Biochemist: The target is the cupin domain-containing protein annotated as sugar 3,4-ketoisomerase QdtA, from the Patescibacteria group. Its sequence, possibly just one domain, is: MLEKFYYKNTLIAIRITRFSKGSVPHTEPQEPLGLLTLGHPKGSYLKAHIHRPKKRITNQRLQECFVVKKGKVRVDLYGPDKKFFKYLYLKQGQALLTVNGGHGFHILEDCEIFEVKNGPYIEDKDFIEVSEHKT

The starting design is a 63-residue minibinder: MTKEEALLKIFKQMAKELGVKLDDKEYIAFLKEMKNHGVTDAEQIIDNFKEYLEYKKEEQAAQ

The predicted pose of the binder on its target:
């Protein structure tokens, strides 16, 4: 199953919890980080190939895909304005693609996570303070 | 009825419908977490509670 999470009509993240049959793209072709799921039975052959070099522009926002190998995490999602809007939970075998806004991770069990992001690496973190307005 | 009392009633009904058992302290802790994030809109609080309940449901089923 694929779920999209919006903040004020801006797509922030896509969560993948289950695979559909076949090779399924989940991102628009223009996105610098393409996400597909491959669900194929034993005995399938996906033809061997190379990809010809092509000029690609990667001047868009950093995008990250987190794949949980082991453990459980809670992800706090924020809009581009640094305002919290949504909790998400991920466990083994689930993935989250973040395309905008911010995110913070709370480790609920000892975890191992693959993180894939578009390049090149640039130091660009802008930390979000979790501040409370006391009443 | 306070807003907090109304939300707790809704939370308990939601948990009952999903077959999830939570202590009263867990409901209060969830509301505190929403307050810490500055979330005051009831619909937003309820939406996040749905996600929390689905997590707890799977957690309890795995035990």
């Amino acid at each position: 199953m694929l779920e999209k999470f919006y903040y004020k009509n801006t797509l922030i993240a896509i969560r993948i919890t289950r695979f559909s049959k076949g090779s399924v793209p989940h991102t628009e072709p223009q996105e610098p980080l393409g996400l597909l799921t491959l669900g194929h039975p034993k005995g399938s052959y996906l033809k061997a190939h190379i990809h010809r070099p092509k000029k690609r522009i990667t001047n868009q926002r950093l995008q990250e895909c987190f794949v949980v190998k082991k453990g459980k995490v809670r992800v706090d999602l924020y809009g581009p304005d640094k305002k919290f809007f949504k909790y998400l939970y991920l466990k083994q075998g689930q993935a989250l693609l973040t395309v905008n806004g911010g995110h913070g991770f709370h480790i609920l069990e000892d975890c191992e996570i693959f993180e894939v992001k578009n390049g090149p690496y640039i130091e660009d973190k802008d930390f979000i303070e979790v501040s409370e307005h006391k009443t | 009825m306070t807003k907090e009392e109304a939300l707790l009633k809704i939370f308990k009904q939601m948990a009952k419908e999903l077959g999830v058992k939570l202590d009263d302290k867990e409901y209060i802790a969830f509301l505190k977490e929403m307050k810490n994030h500055g979330v005051t809109d009831a619909e937003q609080i309820i939406d996040n509670f749905k996600e929390y309940l689905e997590y707890k449901k799977e957690e309890q089923a795995a035990q």

Where does it sit?

Structural biologist: Its second and third helices lie against a site made mostly of strands. The target's F84, F85, Y87, L88 and Y89 offer packing surfaces, with charges at R15, K72, R74, D76, K86 and K91. All the structures and binding effects we discuss are predicted by computation, not measured at the bench.

Biochemist: Each trial is compared with the best design so far, the parent sequence. The first pairs V39F with Q44W. The binder's loop residue V39 rests on target F84, and Q44 in helix 3 hydrogen-bonds to the target's F85 backbone. What happens?

Structural biologist: Predicted affinity is lower, and no reliable pose emerges. Two bulky rings may crowd this edge, though neither can be blamed alone.

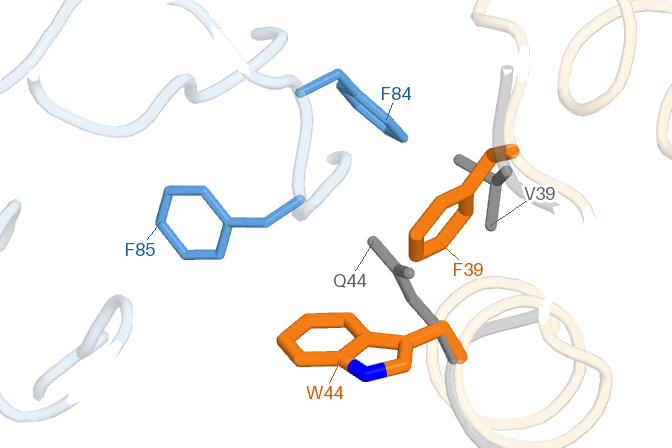
V39F and Q44W beside target F84 and F85, with old side chains gray, new ones orange and target residues blue. The close-ups each come from a single predicted structure, whose polar contacts are dashed; a bond that most other predictions lack is treated as absent in the text.

Biochemist: What about E58M in helix 3, where the glutamate forms a salt bridge with target K91?

Structural biologist: Predicted affinity is about the same, so the parent sequence stays. The methionine's placement is uncertain, but the bridge seems to contribute little.

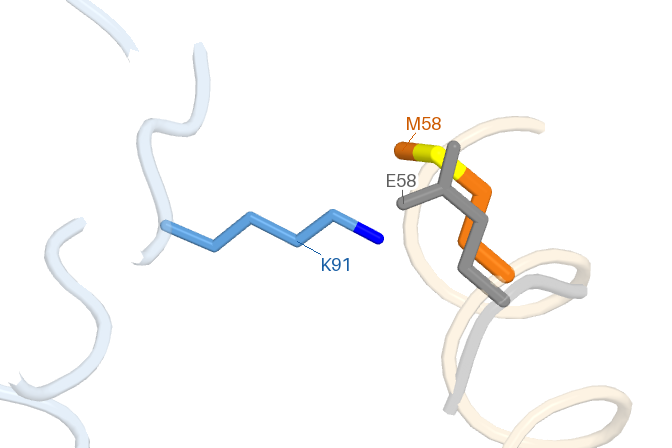
E58M beside target K91.

Biochemist: And N48E with E51Y, both in helix 3? N48 hydrogen-bonds to the target backbone at F85 and Y87 and touches K86. E51 pairs with target R15 and lies against L88 and Y89.

Structural biologist: That gives lower predicted affinity, without a trustworthy pose. Glutamate cannot donate hydrogen bonds as asparagine does, and tyrosine lacks a charge for target R15, so either could be responsible.

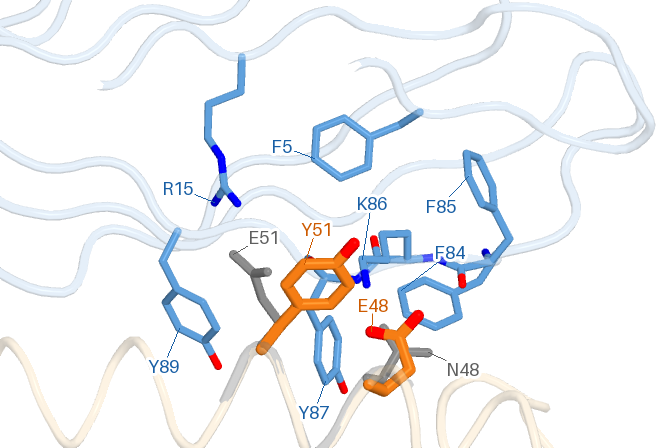
N48E and E51Y laid onto the parent's pose, near target R15, F85, Y87 and Y89.

Biochemist: Next come E33D and E58S. E33, in helix 2, bridges to target R74, touches Y87 and sits near the like-charged D76. E58 pairs with target K91.

Structural biologist: Predicted affinity hardly moves. D33 keeps the bridge and hydrogen-bonds to target Y87, while S58 only grazes target K91, again suggesting that pairing is dispensable.

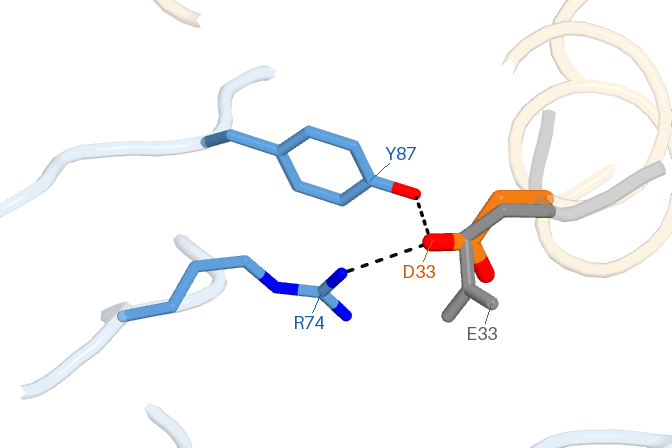
E33D with target R74 and Y87.

Biochemist: What if E33M replaces that same partner of target R74?

Structural biologist: Again, predicted affinity is similar. Methionine loses the bridge but still lies against target Y87. Relief from repulsion by target D76 may offset the loss.

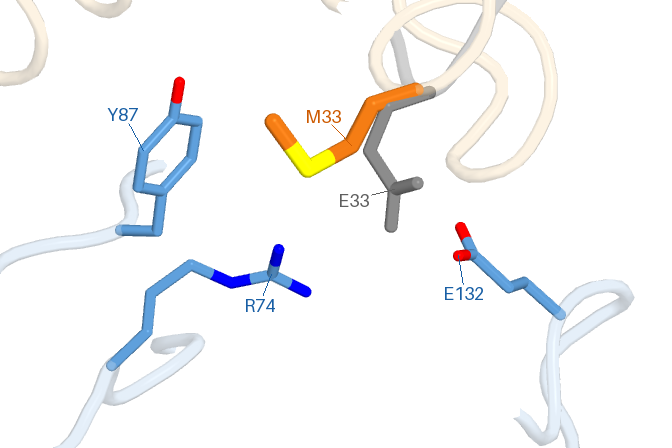
E33M among target R74, Y87 and E132.

Biochemist: How about Y52I and Y55F in helix 3? Y52 just brushes target Y89, and Y55 leans on target Y89 and L108.

Structural biologist: They leave predicted affinity essentially unchanged. I52 contacts target Y87 and Y89, while F55 keeps the old partners and adds target K72. Neither hydroxyl appears essential.

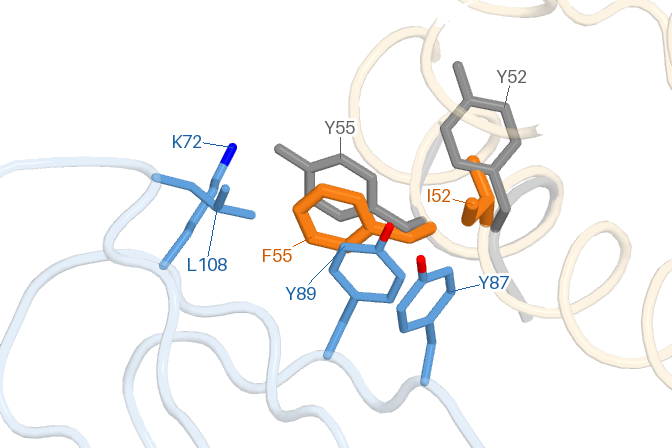
Y52I and Y55F with target K72, Y87, Y89 and L108.

Biochemist: Then N36Y with N48D? N36 in helix 2 skims target S131 and E132, and N48 holds the target backbone.

Structural biologist: Predicted affinity is lower and the pose is uncertain, so the starting design remains the parent sequence. Aspartate lacks the amide's hydrogen-bond donor, a plausible cause, but the new tyrosine could also interfere.

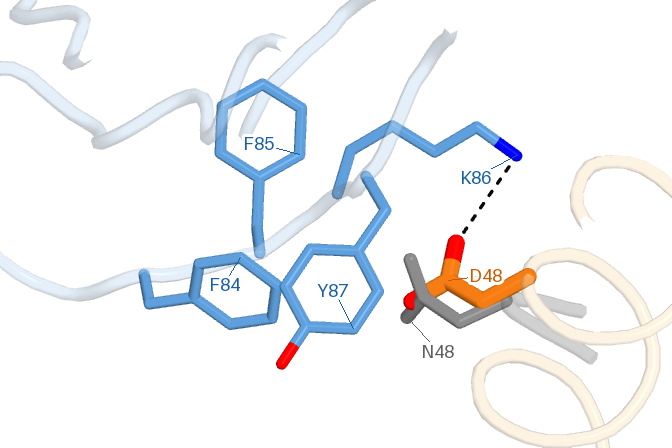
N48D beside target F84, F85, K86 and Y87.

Biochemist: What does H37Y do? This helix 2 histidine hydrogen-bonds to target D76 and touches F84 and Y87.

Structural biologist: Predicted affinity is higher, and H37Y joins the parent sequence. Tyrosine keeps target D76 and F84 while trading Y87 for V130. Its longer reach probably suits the space between the acid and the nonpolar loop residues.

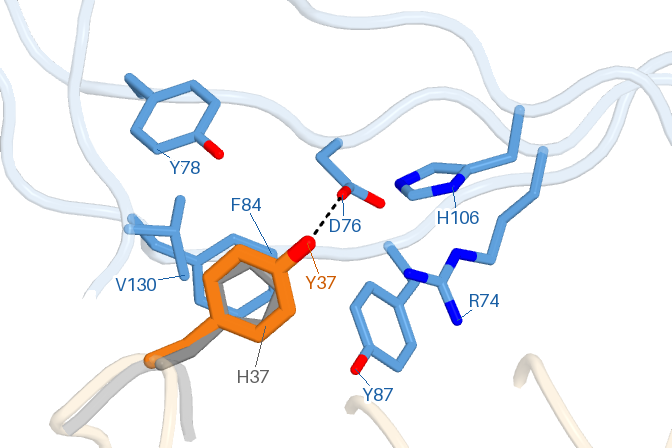
H37Y among target D76, F84, Y87 and V130.

Biochemist: Now Y37F with Y52V, changing that new partner of target D76 and the tyrosine that brushes target Y89?

Structural biologist: There is little change in predicted affinity. F37 loses the hydrogen bond but nestles against target Y78, F84 and Y87, and V52 meets target Y87. Packing may compensate for the missing hydroxyl.

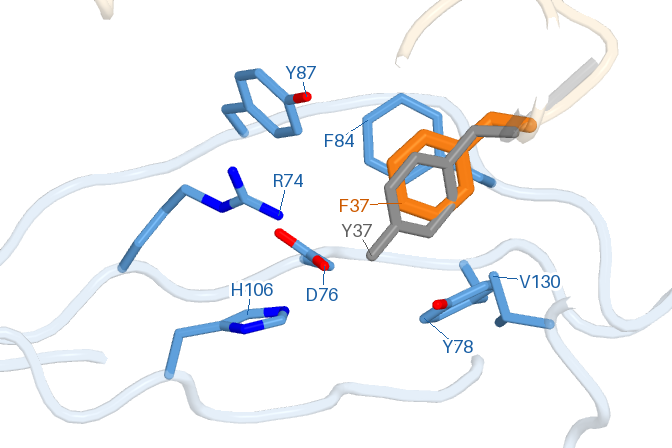
Y37F among target D76, Y78, F84 and Y87.

Biochemist: What about E33D with D47E? E33 bridges to target R74, and D47 in helix 3 bridges to target K86.

Structural biologist: Both charges survive, yet predicted affinity is lower, with no dependable pose. E33D is tolerated in an earlier combination, so the extra length at 47 is the likelier cause, though it isn't isolated.

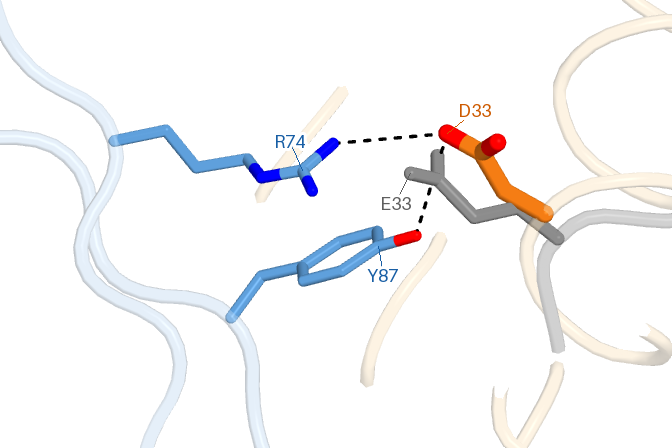
E33D near target R74 and Y87.

Biochemist: And E33Y with E51M? These glutamates pair with target R74 and R15, respectively, and E51 also touches target L88 and Y89, hydrogen-bonding to the latter's backbone.

Structural biologist: Predicted affinity is far lower, and the binder cannot be placed with confidence. Since position 33 can lose its charge without apparent cost, I suspect E51M, although tyrosine's bulk may contribute.

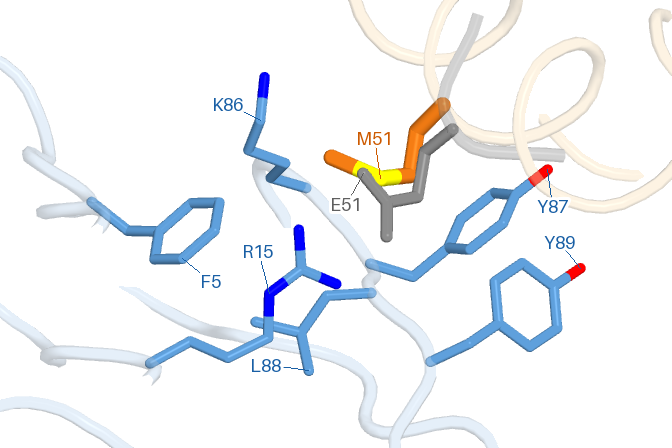
E51M near target R15, K86, L88 and Y89.

Biochemist: Next are F30H and N36G in helix 2. F30 rests on target Y87, and N36 now touches target E132.

Structural biologist: Predicted affinity is far higher, and both swaps enter the parent sequence. H30 still meets target Y87, while G36 has no stable contact. Elsewhere, the binder's D47 and N48 gain backbone hydrogen bonds to target K86 and Y87, respectively. Smaller side chains may let the helices settle better against the strand, but neither swap can take sole credit.

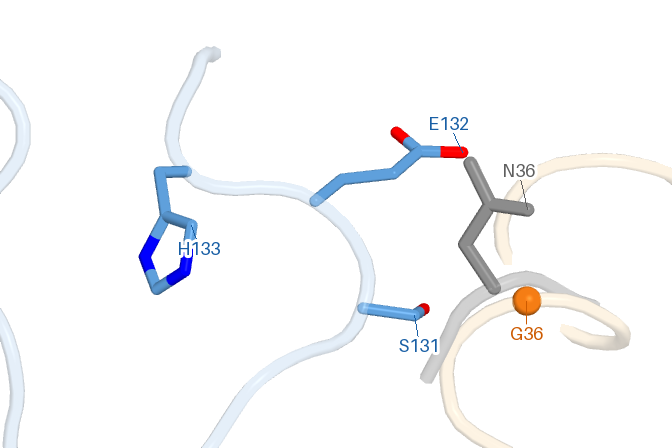
N36G beside target S131, E132 and H133.

Biochemist: What of Y37L with Y52P? Y37 now hydrogen-bonds to target R74 and D76 and touches F84, while Y52 lies on target Y87.

Structural biologist: This pair has lower predicted affinity. L37 keeps only target F84. P52 still touches target Y87, but the binder's Q44, D47 and N48 each lose a polar contact. Leucine's side chain cannot hydrogen-bond, and proline may distort helix 3.

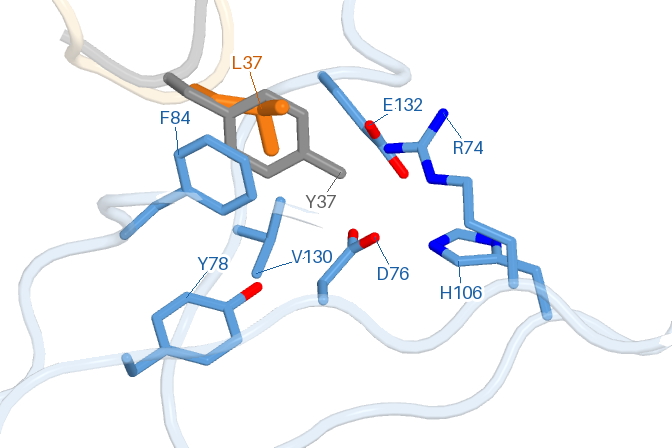
Y37L among target R74, D76 and F84.

Biochemist: Suppose that same tyrosine changes through Y37V, alongside E51L. E51 now bridges to target R15 and K86, lies along Y87, L88 and Y89, and bonds to the Y89 backbone.

Structural biologist: Then predicted affinity is far lower, with no convincing pose. Putting nonpolar side chains at both positions probably leaves charged target groups without partners.

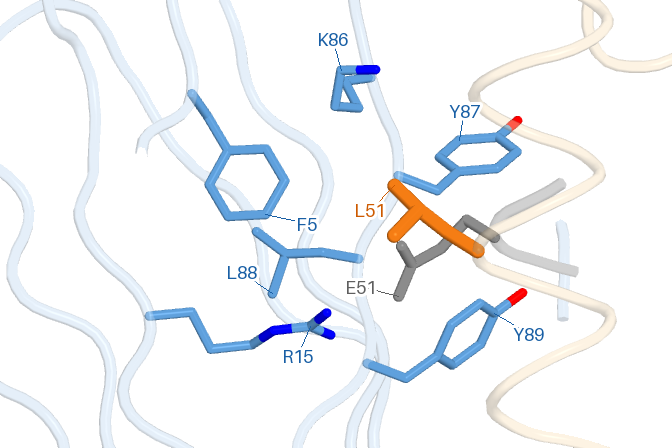
E51L near target R15, K86 and Y89.

Biochemist: And E51D alone, amid those same contacts?

Structural biologist: Predicted affinity is far lower here too. Aspartate keeps the bridge to target K86 but loses R15, the backbone bond and the packing. Charge alone is apparently insufficient: glutamate's extra methylene seems necessary to reach across the strand.

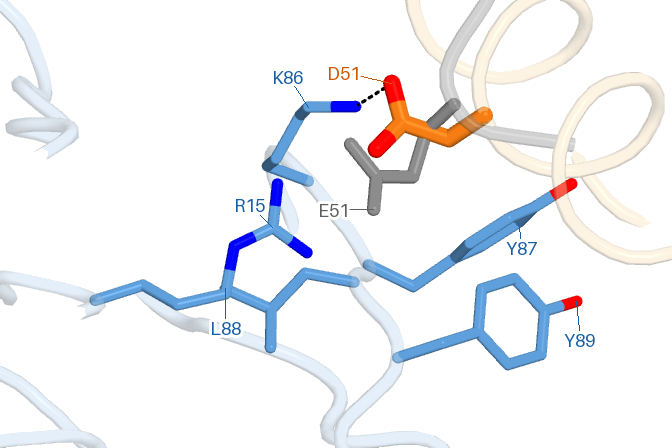
E51D with target R15, K86, Y87, L88 and Y89.

Biochemist: How do Y52R and Y55E fare? The tyrosines rest on target Y87 and Y89, respectively.

Structural biologist: Predicted affinity comes out lower. Both replacements keep those neighbors, and E55 adds a salt bridge to target K72, but the binder's E51 loses its backbone bond. The new bridge may not repay the loss of aromatic surface.

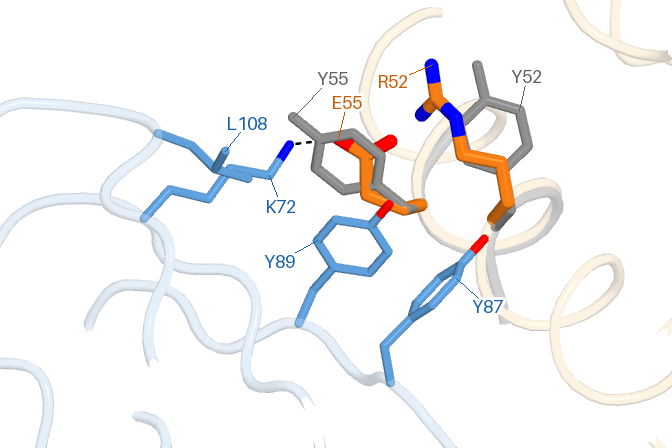
Y52R and Y55E with target K72, Y87, Y89 and L108.

Biochemist: What about L18K with Y37K? L18 in helix 1 has no lasting target contact, whereas Y37 engages target R74, D76 and F84.

Structural biologist: Predicted affinity holds roughly level, so neither is kept. K18 stays off the interface. K37 bridges to target D76 and touches F84, though near the like-charged R74. A long chain with a polar tip can apparently stand in for tyrosine.

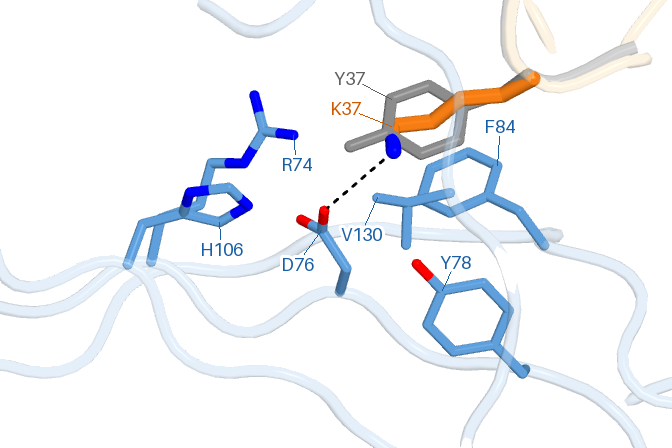
Y37K among target R74, D76 and F84.

Biochemist: And D41S with Q44I? The loop residue D41 makes no consistent target contact, while Q44 touches target F85 and hydrogen-bonds to its backbone.

Structural biologist: The result is higher predicted affinity, and both swaps are kept. I44 gives up the hydrogen bond but stays against target F85, and S41 remains unengaged. The binder's Y37 gains target V130, while E51 gains packing against target K86 and loses its backbone bond. A nonpolar neighbor may suit target F85, although the loop swap could also matter.

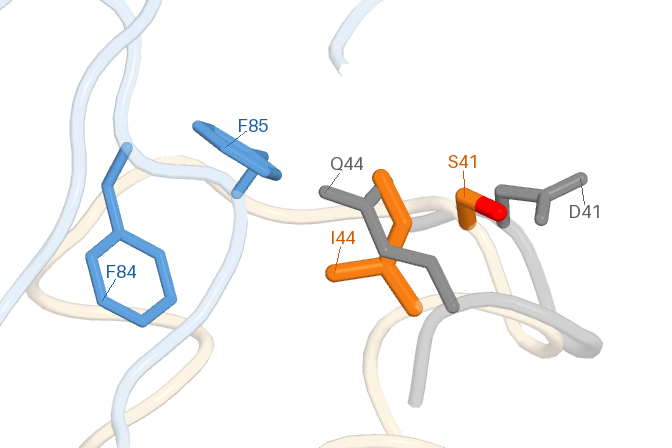
D41S and Q44I with target F84 and F85.

Biochemist: Which design is best overall?

Structural biologist: The one carrying F30H, N36G, H37Y, D41S and Q44I, with a confidently modelled interface and far higher predicted affinity than the start: MTKEEALLKIFKQMAKELGVKLDDKEYIAHLKEMKGYGVTSAEIIIDNFKEYLEYKKEEQAAQ

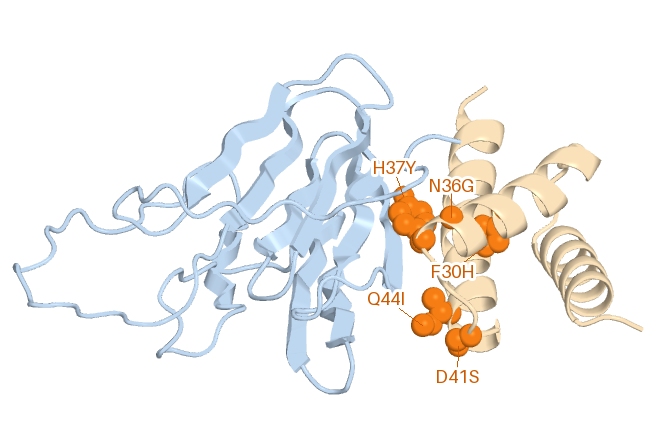
The whole final complex, with the target pale blue, the binder pale orange and side chains that differ from the start as orange spheres.

Biochemist: So what does this target want from a binder?

Structural biologist: Most clearly, the predictions favor glutamate at binder position 51, long enough to pair with target R15 and K86 while lying across the strand. They also favor asparagine at 48 for the target backbone and aspartate at 47 for target K86, though that evidence comes from paired swaps. At 37 they favor tyrosine, spanning target D76 and F84, with phenylalanine and lysine comparable in the combinations tried.

Around that core, they favor histidine at 30 together with glycine at 36, and isoleucine at 44 together with serine at 41. The binder's M34, V39, Y52 and Y55 cover the target's aromatic residues, while the salt bridges from 33 and 58 look optional.

The predictions argue against shortening or neutralizing 51. More tentatively, they disfavor acids at 48, bulky rings at both 39 and 44, leucine or valine at 37, proline in helix 3, and charges at both 52 and 55.